User: The site on this flavodoxin-like fold domain-containing protein mixes exposed hydrophobic side chains with glutamates and a glycine-rich loop. How can a 93-residue minibinder cover the greasy parts while satisfying the polar groups beside them?

Target: MKKVLVVLAHPNFEKSRGNRALIEAICELPSVTIHHLYKQYSQWQIDVQAEQALLIQQDLIVFQHPLYWYSVPPLLKKWMDDVLTFGFAFGQDGTALKGKELMPVITTGGLPELYAAGGGANFTISELLRPIQQTATFCGMGYKTPFVVYGFLPQELEIPGAITDEQLFQEANRYRQFLQHYMAG

Starting binder: GPIEVAKELARKFAKVLAKRYSDDGEIYDLKIEQEDDKTVVADVVLDEDNSARVTITIEPLPKPGKLLVIIQSKDANDEPLGGPLPIQLPKSN

Structure prediction before any mutation:
Amino acid sequence: MKKVLVVLAHPNFEKSRGNRALIEAICELPSVTIHHLYKQYSQWQIDVQAEQALLIQQDLIVFQHPLYWYSVPPLLKKWMDDVLTFGFAFGQDGTALKGKELMPVITTGGLPELYAAGGGANFTISELLRPIQQTATFCGMGYKTPFVVYGFLPQELEIPGAITDEQLFQEANRYRQFLQHYMAG
Amino acid sequence: GPIEVAKELARKFAKVLAKRYSDDGEIYDLKIEQEDDKTVVADVVLDEDNSARVTITIEPLPKPGKLLVIIQSKDANDEPLGGPLPIQLPKSN
């Protein structure tokens, strides 16, 4: 059974409607490890050796986070800078991640049409995530299509297409089923 | 039309601000004005010493029948109450 590490990066996870629902759907799955980055490193002092030891054990690395300024939350950026070192993640002897896979799991307030061609964001989610894709590729990892959940807008705005609880439940189930299928193969 | 949509969004966003920043979750005063052809401004009184300004800018999109609204809010000290919130809408919603 393949092993999955979910690197969860949310600075205020307990108030995140989307990220809580996604974690709740997968937290009981065998061979899934939830790594709550902001909880583990409240002082932002990354234990590089511990992180590298954890990564070695995994087949799939999931970066689960909200889309903040079209990118990752800052502690996840620091984690990448500190943990993906020469001689571990890249360089002549840096083959520890080779053959593993990386998948973004993204929540956003924007609706899908915002990120479509001609949409107001000017780029698709996949285009915005190119730096993460390049990081995976440079480290010898395969890159899986991002899992994106849209429409986390304040309910008071009554925006058509804002995600409902029923739709969020369905997306959380889709996430769980994806990981179940991955681990079985 | 677009201005009426923006005014309605301003009313609704004032409720969001009240839930987040007002002591009792209430709006004490709300004044909504069109500033120009593409801009609506709401001045929101949240508490005796707590107010905000909501600016909604209407931007055209290349696709016919669509518009982009950008919601921004600031406190009494002109400090942002969060990042801009872009929302893509049909023109006749």

Reply: At the start, the binder's first helix lies against target P154, E156, L157 and E158, while its fifth strand meets target E113, L114, G120, L153 and I159. The structures and every effect on binding are computational predictions, not measurements. Each trial is compared with the baseline, the best design so far.

User: Would K12G be a gain or a loss for binding?

Reply: A predicted loss. In the first helix, binder K12 rests against target L157 and forms a salt bridge with E158. Glycine only grazes target E156 and L157, so losing both charge and packing probably explains it.

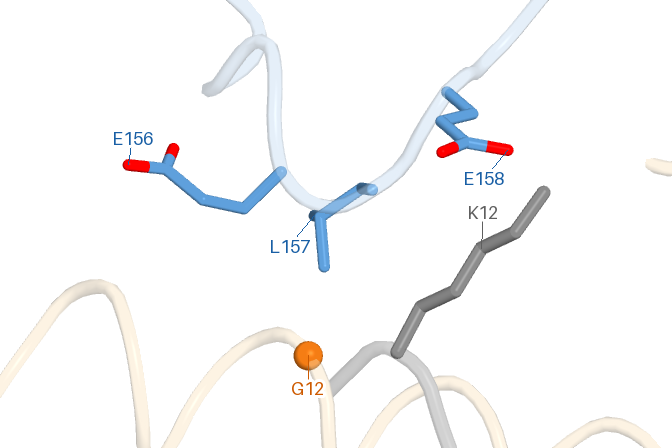
K12G is shown near target E156, L157 and E158, with the old side chain gray, the new orange and target residues blue. Throughout, dashed lines are the polar contacts of just the one model drawn; the text goes by what most predictions agree on, which may be fewer bonds.

User: How would Q88K change engagement with the target?

Reply: It is predicted to weaken greatly. Binder Q88, in the fifth strand, hydrogen-bonds to the backbone of target E113 and G120. With lysine, no reliable bound arrangement emerges, perhaps because it cannot both donate and accept hydrogen bonds as an amide does.

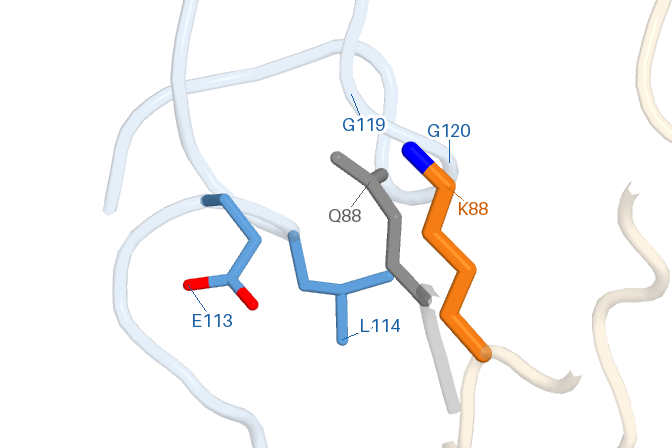
Q88K is shown with target E113, L114, G119 and G120.

User: Do V16I and L85F leave affinity intact?

Reply: No, predicted affinity drops sharply. Binder V16 in the helix meets target P154 and E156, and binder L85 in the fifth strand meets target L153. Enlarging both leaves the binder's placement uncertain. Crowding is plausible, but neither change is isolated.

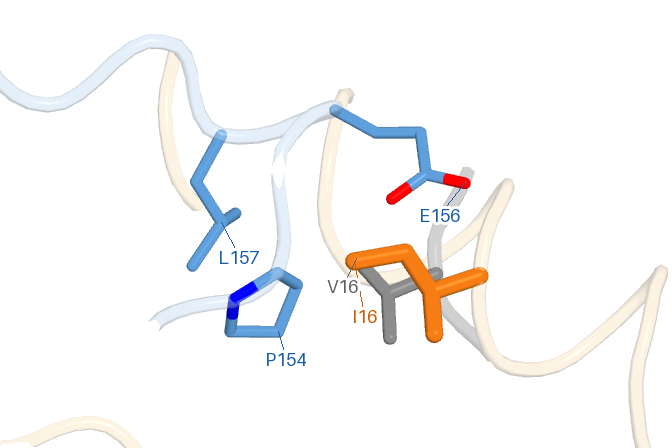
V16I is shown with target P154, E156 and L157.

User: Would a variant with V45I, P62A and L68R bind weaker or stronger?

Reply: Much weaker, by prediction. In the fourth strand, binder L68 skims target L114 and G120, whereas arginine hydrogen-bonds to the G120 backbone. P62A loses a faint loop contact with target G118, and binder position 45 has no steady contact either way. The contacts do not explain so large a loss.

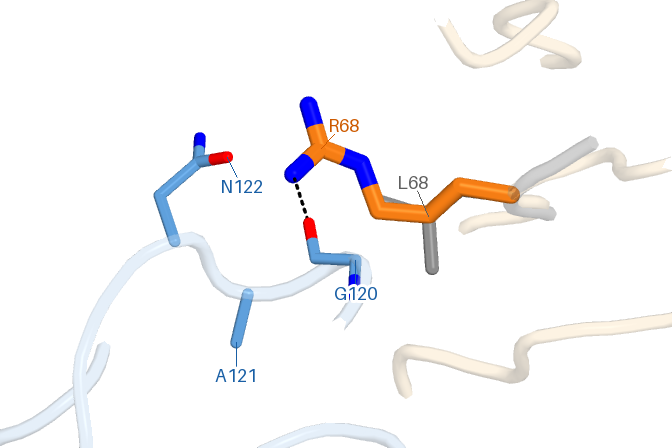
L68R is shown with target G120, A121 and N122, the old binder overlaid on the new pose.

User: Classify binding after K19R as increased, decreased or unchanged.

Reply: Increased in the prediction, making this the baseline. Binder R19 keeps the helix's salt bridge to target E156 and also lies against that residue, while binder I87 gains target L153. Arginine's broad, flat charged group may fit the glutamate better.

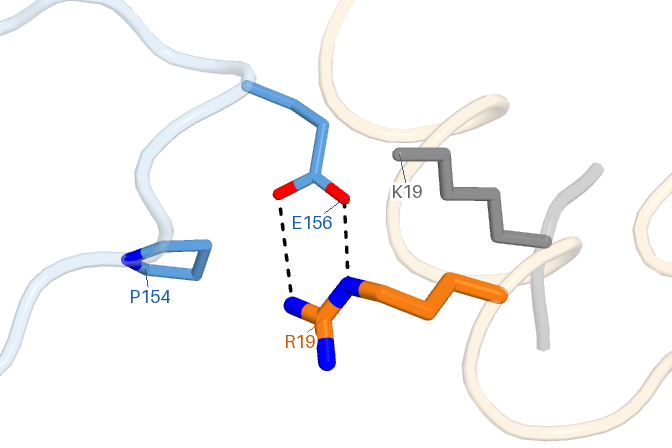
K19R is shown with target P154 and E156.

User: Are P2A, F13L and R19K together a gain or a loss?

Reply: A large predicted loss. All lie in the first helix. Binder K19 keeps its salt bridge, but it and binder K15 stop packing against target E156. Binder L13 meets target L157 as phenylalanine does, and position 2 has no steady contact. Undoing the arginine probably contributes, though the shares are unknown.

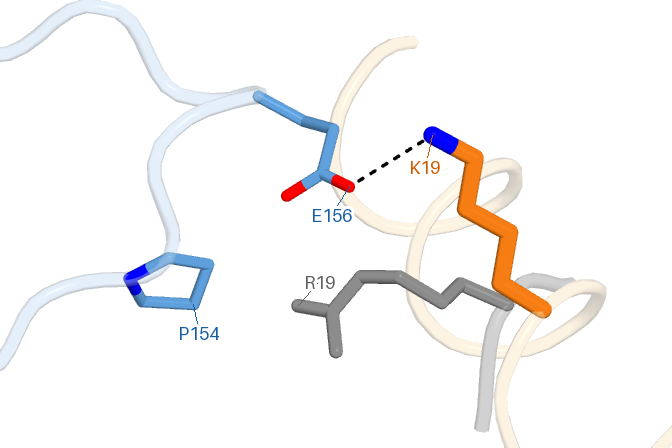
R19K is shown with target P154 and E156.

User: What do I70T and G83Q do to engagement?

Reply: They strengthen modelled engagement, and both join the baseline. In a binder loop, Q83 reaches target Y68, where glycine has no side chain to offer, and binder L85 gains target P154. Binder position 70, in the fourth strand, makes no lasting contact. Covering the tyrosine may help, but either change could be responsible.

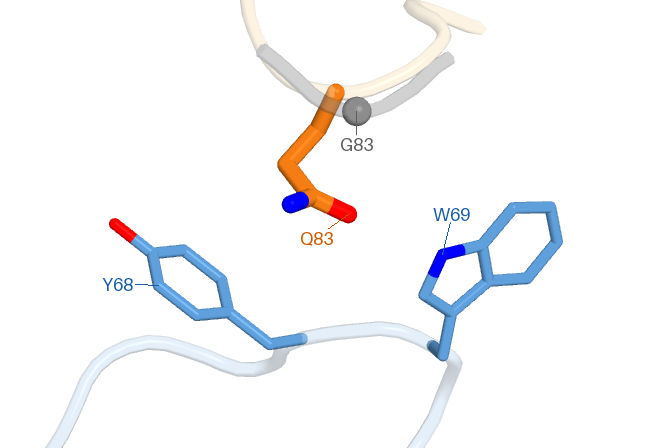
G83Q is shown with target Y68 and W69.

User: Does affinity survive K15N, R19Y and Q83W intact?

Reply: No, computed affinity drops. Binder W83 spans target Y68 and W69, but binder N15 and Y19 give up the packing and salt bridge at target E156, and binder L85 leaves target L153. Those losses may outweigh the added aromatic contact.

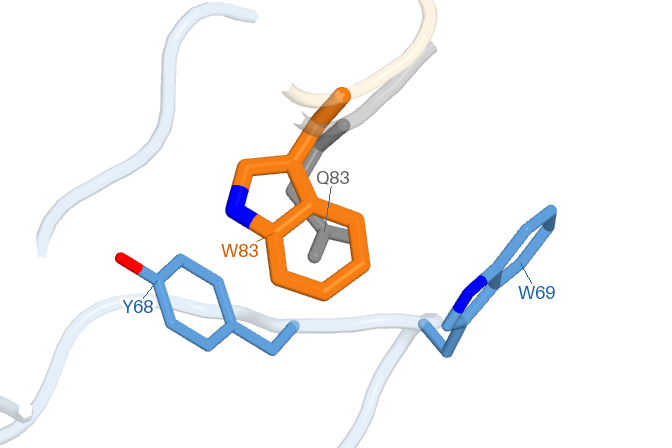
Q83W is shown with target Y68 and W69.

User: Would L68N bind weaker than the baseline, or stronger?

Reply: Weaker is the expectation. Binder L68 now rests on target G120, while asparagine only brushes it and L114. Despite a new hydrogen bond from binder K63 to target N122, the polar replacement seems to cover this loop less well.

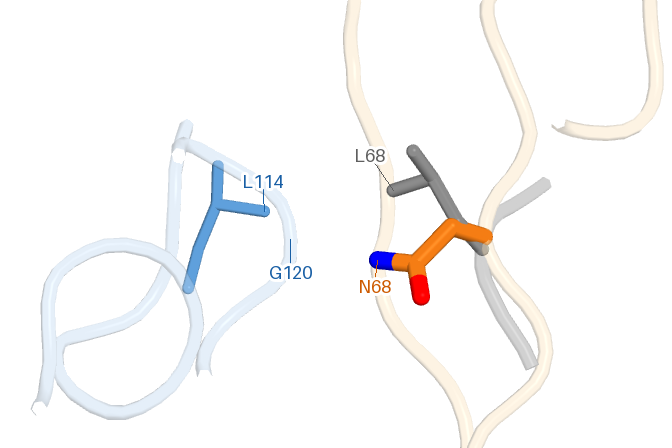
L68N is shown with target L114 and G120.

User: Is binding increased, decreased or unchanged by I71V?

Reply: About unchanged, as modelled, so the baseline stays. Trimming this fourth-strand residue removes a glancing contact with target L157. Binder V16 picks up that leucine while binder L85 loses target P154, possibly an even trade.

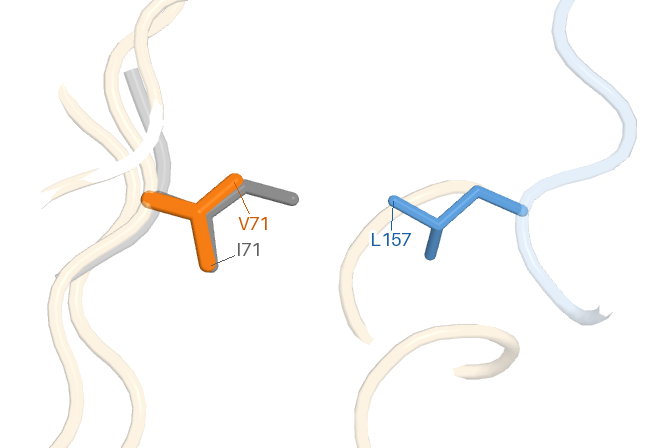
I71V is shown with target L157.

User: Would Y21L with L68Q be a gain or a loss?

Reply: A large computed loss. Binder Y21, in the helix, has no steady target contact, and binder L68 covers target G120. The variant has no dependable pose, so lost loop packing and a disturbed binder fold both remain guesses.

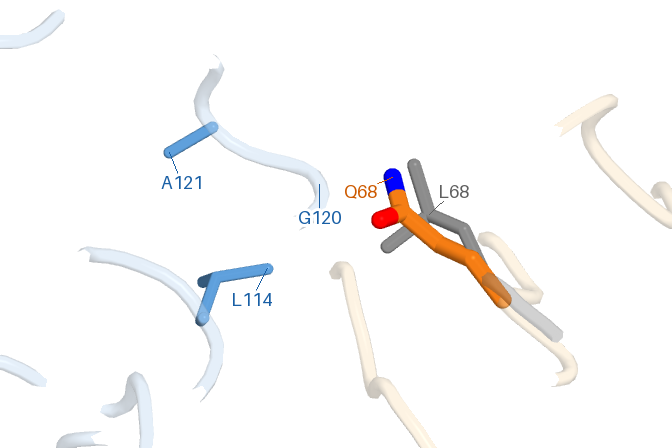
L68Q is shown with target L114, G120 and A121.

User: How would L9F and L85R alter engagement?

Reply: They greatly weaken predicted engagement. Binder F9 in the helix firms up a faint contact with target I159, but binder R85 loses target L153, keeping only P154. Binder L68 and Q83 also lose their partners. A charge may suit this hydrophobic patch poorly, though L9F could contribute.

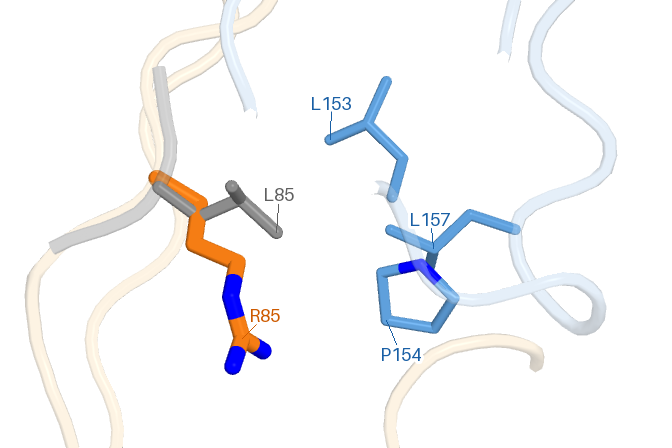
L85R is shown with target L153, P154 and L157.

User: Do L9A and K63R preserve affinity?

Reply: Yes, predicted affinity is roughly intact, and neither is carried forward. Binder position 9 still grazes target L157 but no longer I159, and loop position 63 still grazes target A117 but no longer G118. Such marginal contacts apparently matter little.

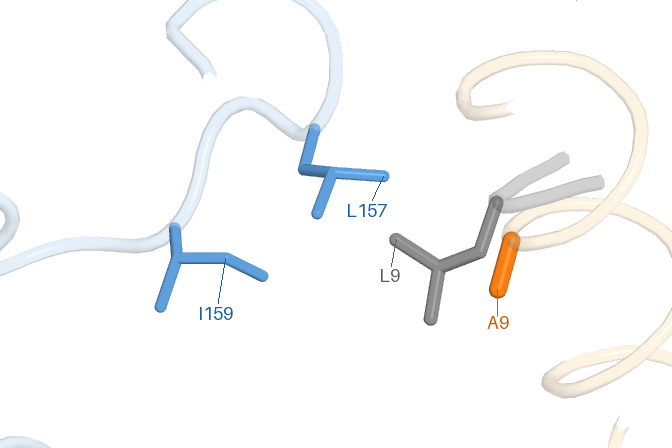
L9A is shown with target L157 and I159.

User: Would R19P with L68F bind weaker or stronger?

Reply: Far weaker, as computed. Binder F68 adds target L114 to the G120 contact, but binder P19 loses the salt bridge to target E156, and binder P84 leaves target W69. Proline also lacks a backbone hydrogen-bond donor and may distort the helix. The two changes cannot be separated here.

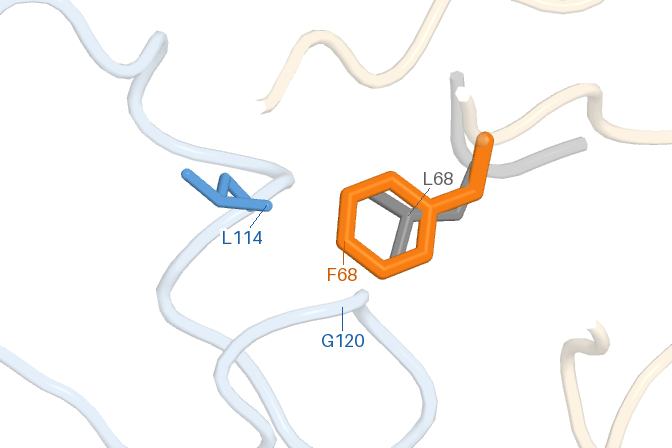
L68F is shown with target L114 and G120.

User: Classify the effect of Q83I on binding.

Reply: Essentially unchanged in the prediction, so binder Q83 stays. Both side chains lie against target Y68, suggesting that this contact does not require the amide.

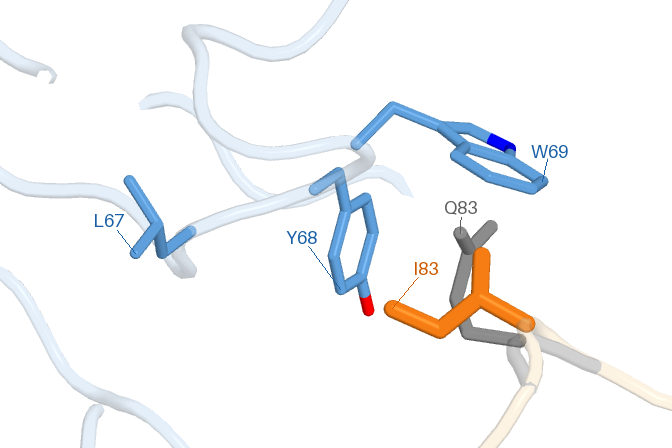
Q83I is shown with target L67, Y68 and W69.

User: Is Q83I combined with P84F a gain or a loss?

Reply: A large predicted loss. Binder F84 still meets target W69, but binder I83 loses target Y68 and binder L85 loses target L153. Since Q83I alone is neutral, P84F is implicated, at least in this pairing. Proline's rigid ring may hold its neighbors in place.

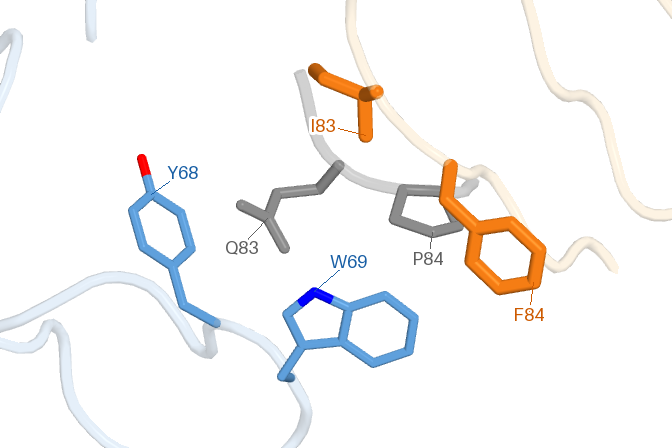
P84F and Q83I are shown with target Y68 and W69.

User: How would F13M, R20E and P86A change engagement?

Reply: They strengthen predicted engagement, and all enter the baseline. Binder M13 retains target L157, and binder A86 in the fifth strand retains target L114. Helix position 20 swaps a faint contact with target P154 for one with target K15. Charge attraction there might help, but the contacts do not clearly explain the gain.

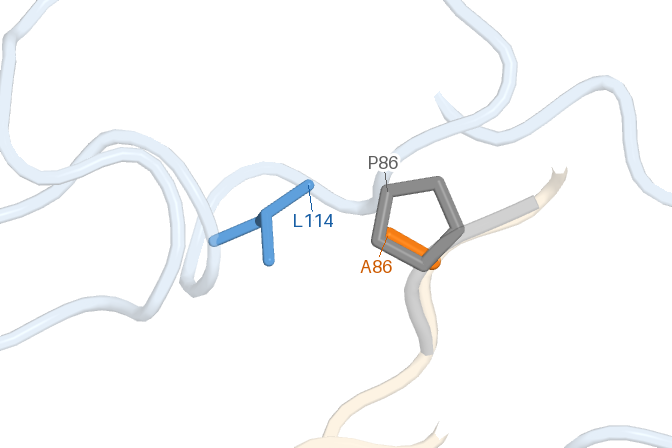
P86A is shown with target L114.

User: Which design is best overall?

Reply: The one carrying F13M, K19R, R20E, I70T, G83Q and P86A. It is predicted to bind far better than the start, with a confidently modelled interface.

Final binder: GPIEVAKELARKMAKVLAREYSDDGEIYDLKIEQEDDKTVVADVVLDEDNSARVTITIEPLPKPGKLLVTIQSKDANDEPLGQPLAIQLPKSN

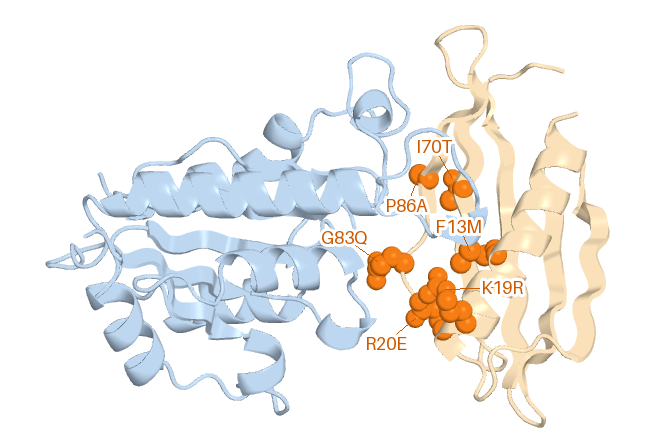
The final complex shows the target in pale blue and the binder in pale orange, with side chains that differ from the start as orange spheres.

User: What does this target want from a binder?

Reply: The predictions favor a helix with positive side chains facing the glutamates: binder K12 for target E158, and binder R19 for target E156. Between them, hydrophobic binder M13 and V16 cover target L157 and P154.

Along the binder's loop and fifth strand, they favor glutamine or isoleucine at 83 against target Y68, proline at 84 against target W69, and aliphatic residues at 85 to 87 over target L114, L153, P154 and I159. Binder Q88 offers an amide to the backbone of target G120, which binder L68 also covers.

They disfavor glycine at binder position 12, lysine at 88 and asparagine at 68. Combined changes also caution, less directly, against losing the charge at 19, putting phenylalanine at 84, or adding bulk or charge at 68 and 85.